Scientist: The target is a DNA-binding helix-turn-helix domain-containing protein from an Acidobacteriota bacterium, possibly just one domain of it: MPKSSKKKAPASRASGPARKIVPLATMEKQAIANALKVVNDDKLKAARLLGIGKTTLYRKLKEYGW

The starting binder is an antibody Fv: VH: QVQLVQSGAEVKKPGSSVKVSCKAFGGTPNIHEYSWVRQAPGQGLEWMGRIDPVLDITNYAQKFQGRVTLIADKSTNTAYMELSSLRSEDTAVYYCAGIMKTDGNQLKGIWGQGTMVTVSS VL: DIQMTQSPSSLSASVGDRVTITCRASQGVDPFLAWYQQKPEKAPKSLIYAASTLQSGVPSRFSGSGSGTDFTLTISSLQPEDFATYYCQQSQKAPYTFGGGTKVEIK

How does it sit?

Colleague: I'll number each chain sequentially, with H: for heavy, L: for light and no prefix for the target. The light chain covers Lys54, Tyr58 and Leu61 on a helix, and its CDR-L3 follows Asp41 through Leu44. The heavy chain reaches Asp41 and the target's end, Lys62 through Trp66. All structures and binding effects here are computational predictions, with nothing measured. Each design is compared with the reference, the best so far.

Scientist: Take L:D30Q with L:A94Y. L:Asp30 forms a salt bridge with Lys54, and L:Ala94 grazes Asp41. Is predicted binding stronger or weaker?

Colleague: Much weaker, with no reliable pose. Glutamine gives up the charge pairing and tyrosine may crowd the Asp41 loop, but either could be responsible.

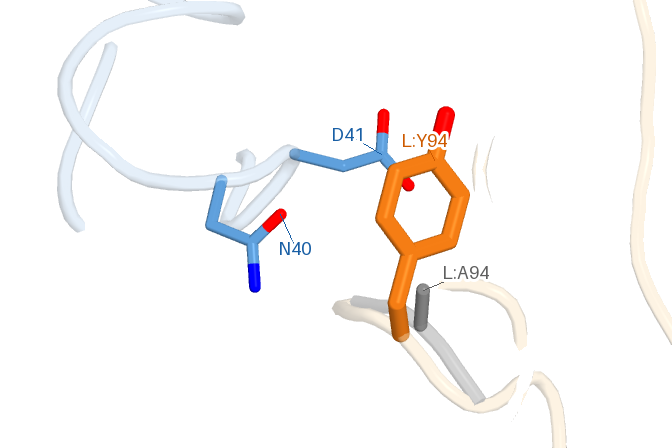
L:A94Y near Asn40 and Asp41, overlaid on the reference pose, with the old side chain gray, the new one orange and target residues blue. Only one of the repeated predictions is pictured each time, with dashes for its possible hydrogen bonds; the text goes by what most predictions agree on, which may be fewer bonds.

Scientist: L:Tyr96 lies against Asp41 and hydrogen-bonds to it and Lys43. True or false: L:Y96K weakens predicted binding.

Colleague: False; it barely shifts, and the reference stays. The lysine forms a salt bridge with Asp41 but sits near the like-charged Lys43, so attraction and repulsion may cancel. The pose also moves, rearranging heavy-chain contacts.

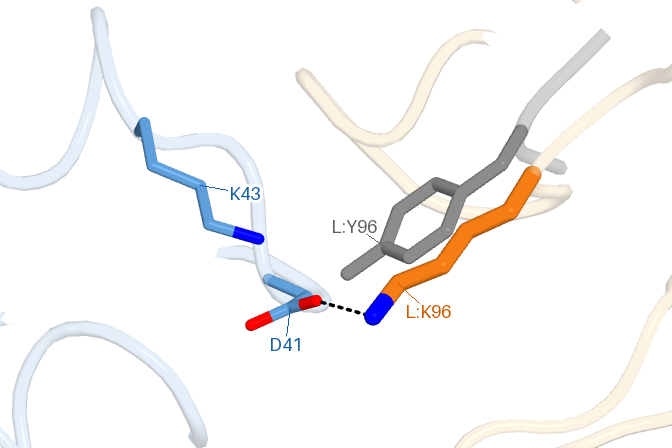
L:Y96K with Asp41 and Lys43.

Scientist: H:His32 rests on Gly65, and L:Phe32 on Lys43, Tyr58 and Leu61. H:H32E with L:F32D: keep or toss?

Colleague: Toss; predicted binding worsens sharply, and the placement is uncertain. Aspartate is probably a poor substitute for a ring against that largely nonpolar patch, though the glutamate may hurt too.

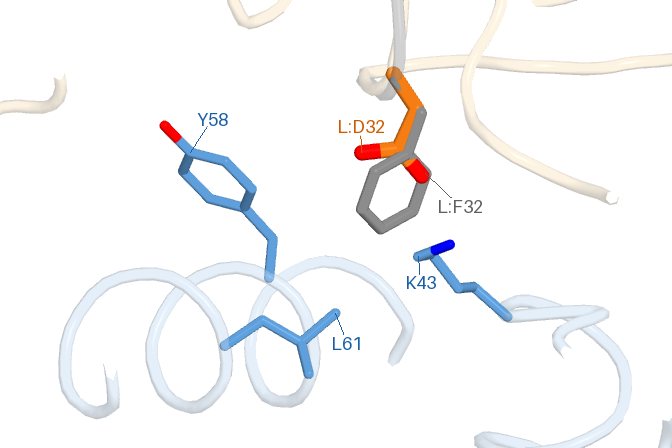
L:F32D near Lys43, Tyr58 and Leu61, overlaid on the reference pose.

Scientist: H:Lys101 hydrogen-bonds to the Glu63 backbone. L:Gln92 hydrogen-bonds to Asp42, pairs backbones with Lys43 and touches Leu44. With H:K101T and L:Q92G, does the binder hold on as well?

Colleague: No, it is predicted to hold far less well, without a settled pose. Threonine may be too short to reach Glu63, while glycine offers Leu44 no side chain and could loosen the loop.

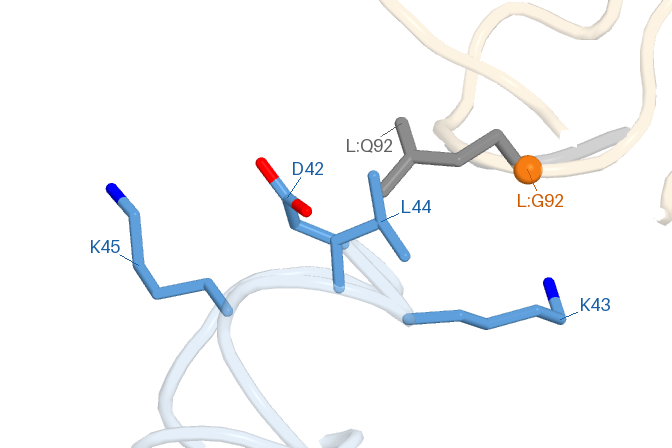
L:Q92G near Asp42, Lys43, Leu44 and Lys45, overlaid on the reference pose.

Scientist: H:Leu107 leans on Lys62. Does H:L107D favour or disfavour binding?

Colleague: It strongly disfavours predicted binding, and no dependable pose emerges. A nearby lysine doesn't guarantee a useful salt bridge. Leucine probably suits this spot by covering nonpolar surface, where a short, charged group would be costly to bury.

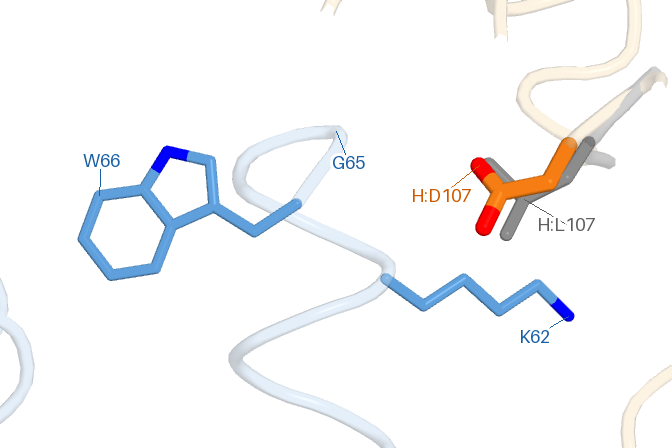
L107D on the heavy chain near Lys62, Gly65 and Trp66, overlaid on the reference pose.

Scientist: What would you expect from H:H32V with L:P31W? The histidine touches Gly65, and the proline touches Tyr58.

Colleague: Expect weaker binding, with the pose in doubt. Valine may fit Gly65 less well, or replacing a compact, rigid proline with tryptophan may disturb CDR-L1.

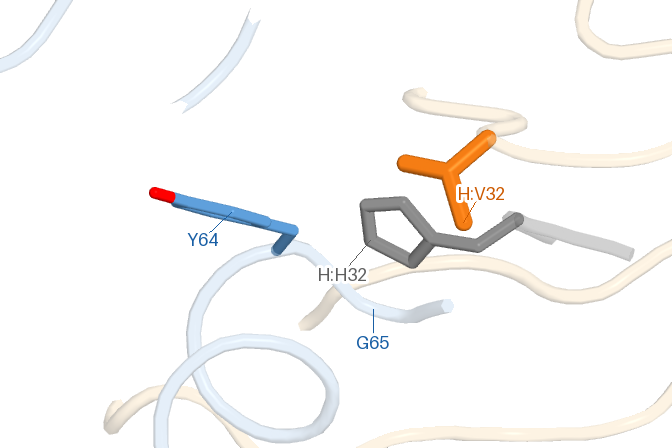
H:H32V with Tyr64 and Gly65.

Scientist: Consider L:A50T with L:Q92H. L:Ala50 sits against Tyr58, and L:Gln92 lines Asp42 through Leu44. Stronger or weaker?

Colleague: Much weaker, by prediction, and there is no trustworthy pose to inspect. Branched threonine could crowd Tyr58, or the histidine ring could fit awkwardly beside Leu44.

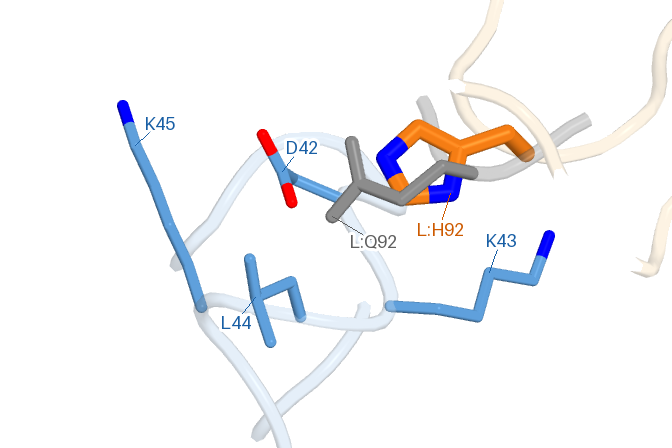
L:Q92H with Asp42, Lys43, Leu44 and Lys45.

Scientist: L:P31W and L:A94H replace the proline on Tyr58 and the alanine skimming Asp41. True or false: they weaken predicted binding.

Colleague: True, by a wide margin, and the docking is uncertain. Both put rings where small residues sit, so crowding is plausible, though neither mutation is isolated.

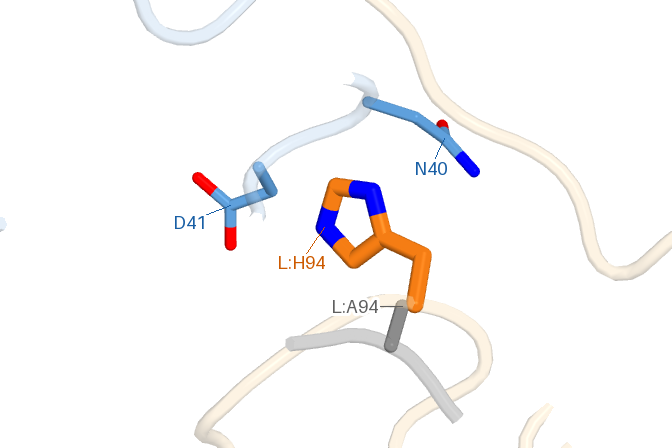
L:A94H with Asn40 and Asp41.

Scientist: H:K101Y changes the lysine bonded to Glu63, and L:F32D the ring on Lys43, Tyr58 and Leu61. Keep or toss?

Colleague: Toss; computed binding falls steeply, with no clear pose. Both designs containing L:F32D fare badly, which suggests the ring matters, but each carries another mutation that could explain the loss.

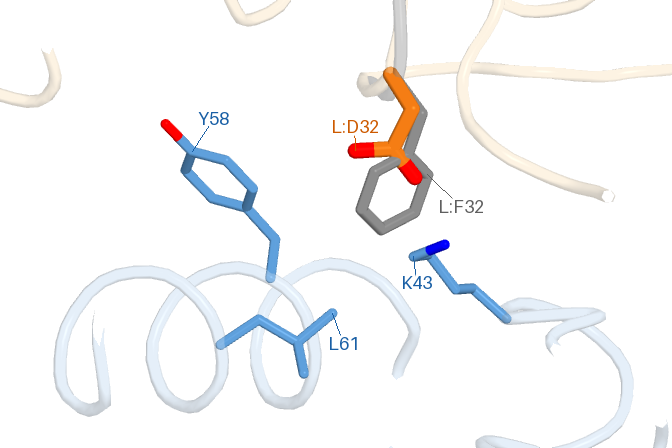
L:F32D beside Lys43, Tyr58 and Leu61, overlaid on the reference pose.

Scientist: L:Lys93 lies against Asp42 and forms a salt bridge with it. Does L:K93N hold on as well?

Colleague: No, its predicted hold is weaker. Asparagine still touches Asp42, but the salt bridge goes. The pose shifts, parting H:Leu107 from Lys62 and L:Phe32 from Leu61. The positive charge probably helps seat the binder on this acidic loop.

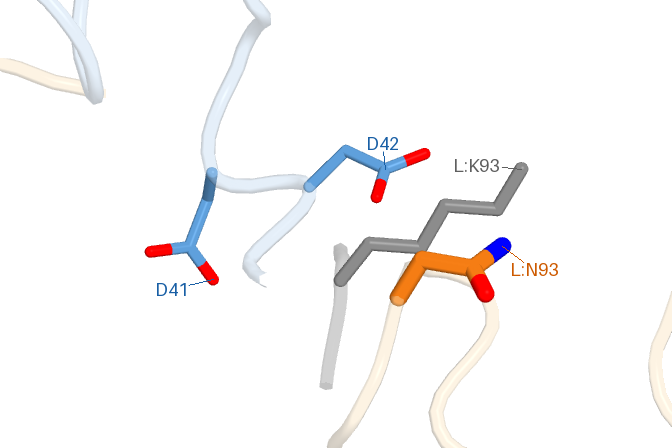
L:K93N with Asp41 and Asp42.

Scientist: Comment on H:D56E with L:Q92D. H:Asp56 has no consistent target contact, while L:Gln92 meets Asp42, Lys43 and Leu44.

Colleague: The pair heavily disfavours predicted binding and leaves the pose unresolved. Putting an acid beside Asp42 is the likelier problem, although I can't exclude the heavy-chain mutation.

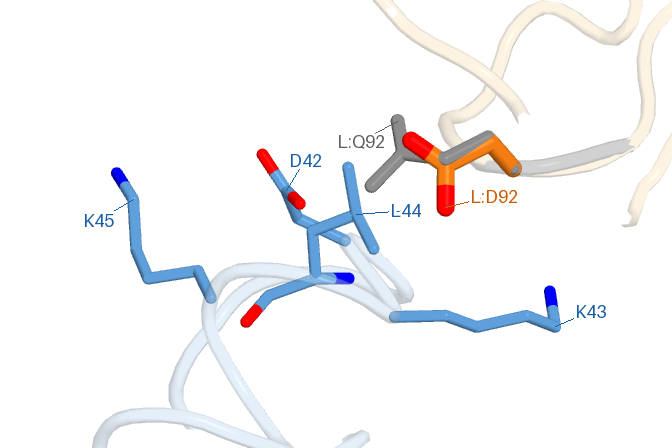
L:Q92D near Asp42, Lys43, Leu44 and Lys45, overlaid on the reference pose.

Scientist: H:Arg50 forms a salt bridge with Asp41. What would you expect from H:R50Y?

Colleague: Expect much weaker binding, with no convincing pose. This mutation stands alone, so the position clearly matters to the prediction. Tyrosine probably cannot replace arginine's charge pairing with Asp41.

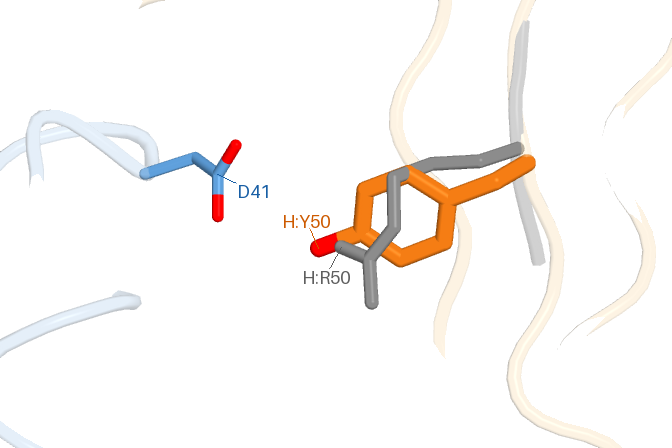
H:R50Y near Asp41, overlaid on the reference pose.

Scientist: Now L:F32W with L:Q92L. The phenylalanine covers Lys43, Tyr58 and Leu61, and the glutamine runs along Asp42 through Leu44. Stronger or weaker?

Colleague: Stronger in the prediction, so this becomes the reference. L:Trp32 touches Lys43, Tyr58 and now Lys54, though not Leu61. L:Leu92 gives up the Asp42 hydrogen bond, keeps the backbone pairing, and nestles against Lys43 and Leu44. The L:Asp30 backbone also bonds to Lys54, and H:Leu55 reaches Ala33. Better nonpolar packing, including along the lysines' carbon chains, may explain the gain, but the credit belongs to the pair.

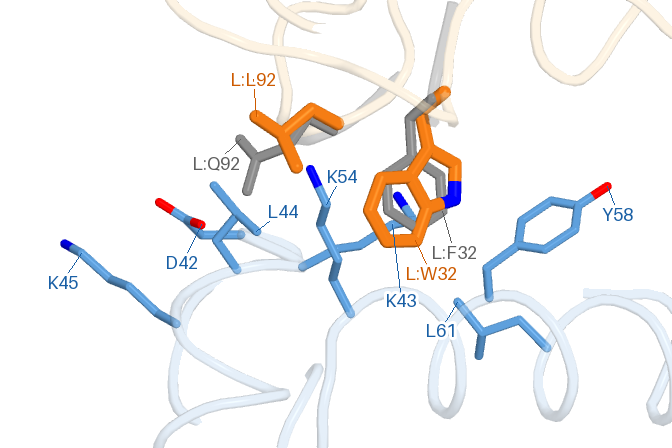
L:Q92L and L:F32W with Asp42, Lys43, Leu44, Lys45, Lys54, Tyr58 and Leu61.

Scientist: L:Trp32 now spans Lys43, Lys54 and Tyr58. True or false: L:W32Y weakens predicted binding.

Colleague: True, greatly. Tyrosine keeps Lys43 and Tyr58 but loses Lys54, and the pose shifts, pulling H:Leu55 off Ala33 and Lys37. Being aromatic is apparently not enough. The smaller ring covers less, and its hydroxyl may suit this patch poorly.

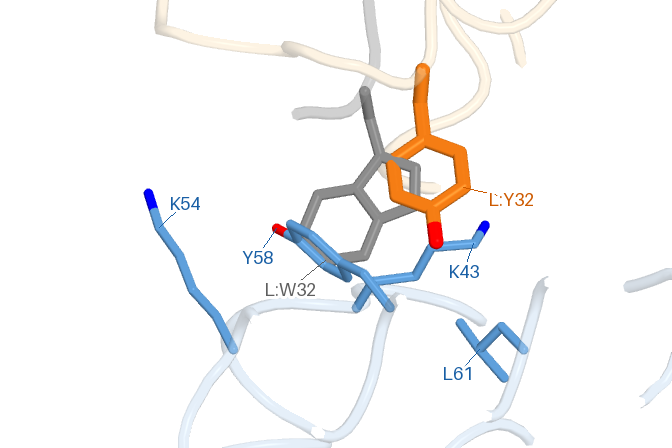
L:W32Y with Lys43, Lys54, Tyr58 and Leu61.

Scientist: H:L107Y with L:W32Y replaces both the leucine on Lys62 and that same tryptophan. Keep or toss?

Colleague: Toss; predicted binding is far below the reference, and the pose is doubtful. L:W32Y is already costly alone, so all I can say of H:L107Y is that it brings no rescue.

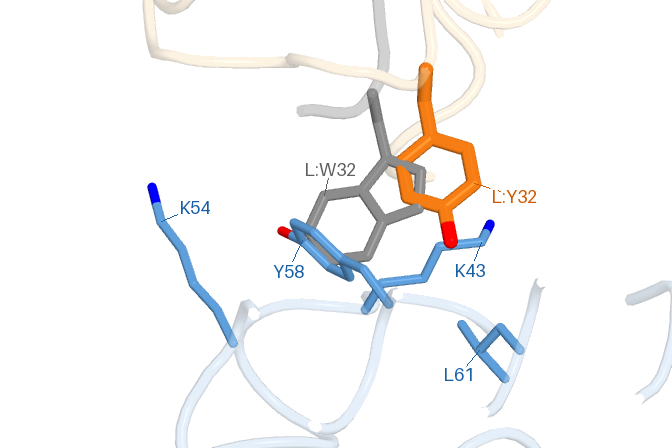
L:W32Y beside Lys43, Lys54, Tyr58 and Leu61.

Scientist: Neither H:Glu33 nor H:Ile99 touches the target consistently. With H:E33T and H:I99R, does the binder hold on as well?

Colleague: Yes, and even better by prediction, making this the new reference. Both new residues only brush Gly65. Around them, H:His32 bonds to the Tyr64 backbone, H:Asp52 bonds to Trp66 and H:Ile57 meets Ala33, while H:Leu55 leaves Ala33 and Lys37 and H:Leu107 leaves Lys62. Removing an acid and adding a base may suit the target's carboxyl end, though the mutations' shares are unknown.

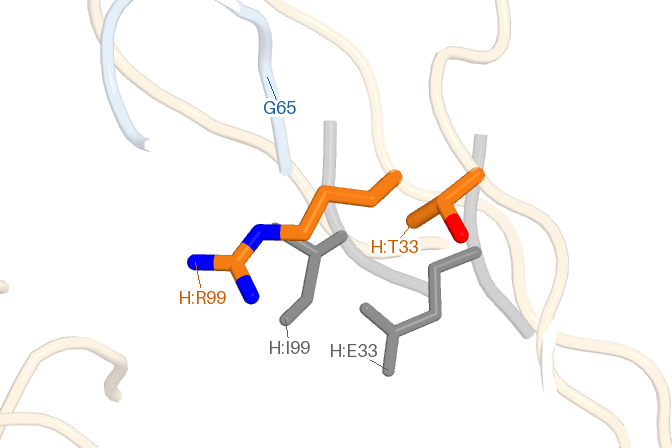
H:I99R and H:E33T with Gly65.

Scientist: H:His32 now bonds to the Tyr64 backbone and rests on Gly65, while H:Leu55 touches Trp66. Do H:H32Y and H:L55W favour or disfavour binding?

Colleague: They markedly disfavour predicted binding. The tryptophan spreads over Lys7, Lys29, Gln30, Ala33 and Trp66, but the tyrosine finds no lasting contact. The pose shifts, breaking backbone hydrogen bonds from H:Thr58 to Lys37 and from L:Ala94 to Asn40. The added surface apparently doesn't repay those losses.

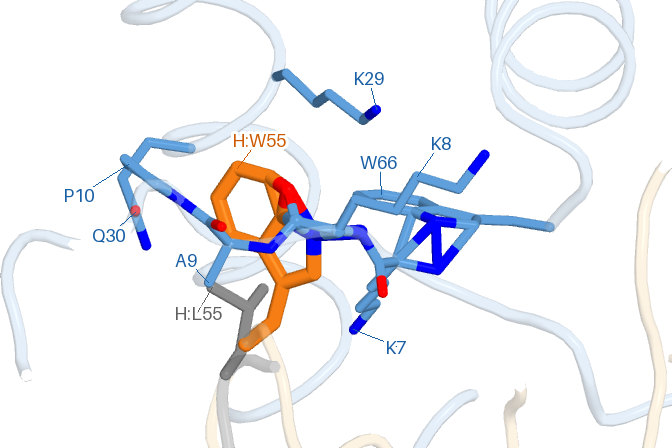
H:L55W with Lys7, Lys8, Ala9, Pro10, Lys29, Gln30 and Trp66, the old binder overlaid on the new pose.

Scientist: In the reference, L:Ala94 touches Asn40 and pairs backbones with it. What would you expect from L:A94S?

Colleague: Expect stronger binding, so it is carried forward. Serine still touches Asn40, but the backbone bond goes, as do H:Ile57's contacts with Ala33 and Lys37. A small polar residue may suit this loop, but the contacts don't explain the gain.

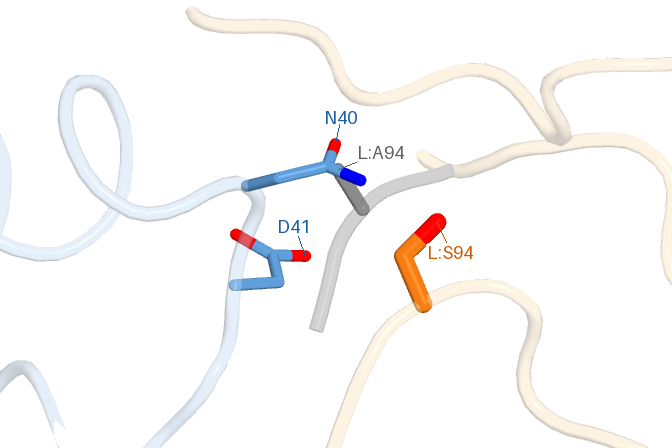
L:A94S with Asn40 and Asp41.

Scientist: Which design is best overall?

Colleague: That one, combining H:E33T, H:I99R, L:F32W, L:Q92L and L:A94S: VH: QVQLVQSGAEVKKPGSSVKVSCKAFGGTPNIHTYSWVRQAPGQGLEWMGRIDPVLDITNYAQKFQGRVTLIADKSTNTAYMELSSLRSEDTAVYYCAGRMKTDGNQLKGIWGQGTMVTVSS VL: DIQMTQSPSSLSASVGDRVTITCRASQGVDPWLAWYQQKPEKAPKSLIYAASTLQSGVPSRFSGSGSGTDFTLTISSLQPEDFATYYCQQSLKSPYTFGGGTKVEIK

It is predicted to bind far better than the start, with a confidently modelled interface. Here H:Thr33 and H:Arg99 hydrogen-bond to the backbones of Gly65 and Trp66, respectively.

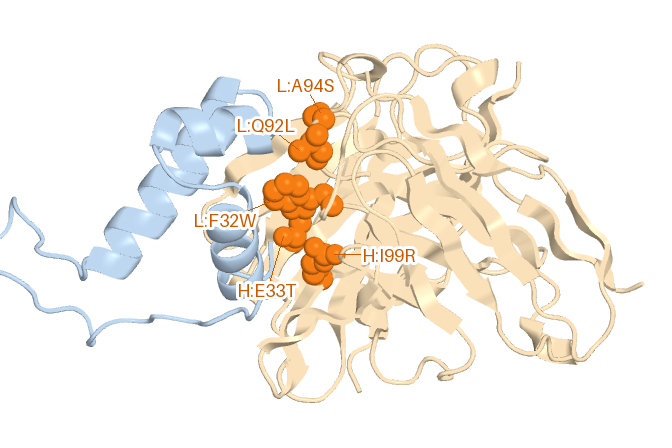
The whole final complex, with the target pale blue, the binder pale orange and side chains that differ from the start as orange spheres.

Scientist: So what does this target want from a binder?

Colleague: At the acidic Asp41 and Asp42 loop, the predictions favour positive partners, H:Arg50 and L:Lys93, with tyrosine or lysine at L:96 and a small serine at L:94. Across Lys43, Leu44, Lys54 and Tyr58, they favour broad nonpolar packing from L:Trp32 and L:Leu92, flanked by L:Asp30 and the compact L:Pro31 and L:Ala50. At the target's end, they favour hydrogen bonds to its backbone from H:His32, H:Thr33, H:Arg99 and H:Lys101, with H:Leu107 alongside.

The clearest things to avoid, each shown by a single mutation, are tyrosine at H:50 or L:32, aspartate at H:107 and asparagine at L:93. With less certainty, since they appear only in pairs, the predictions also argue against acids at L:32 or L:92 and bulky rings at L:31, L:94 or H:55.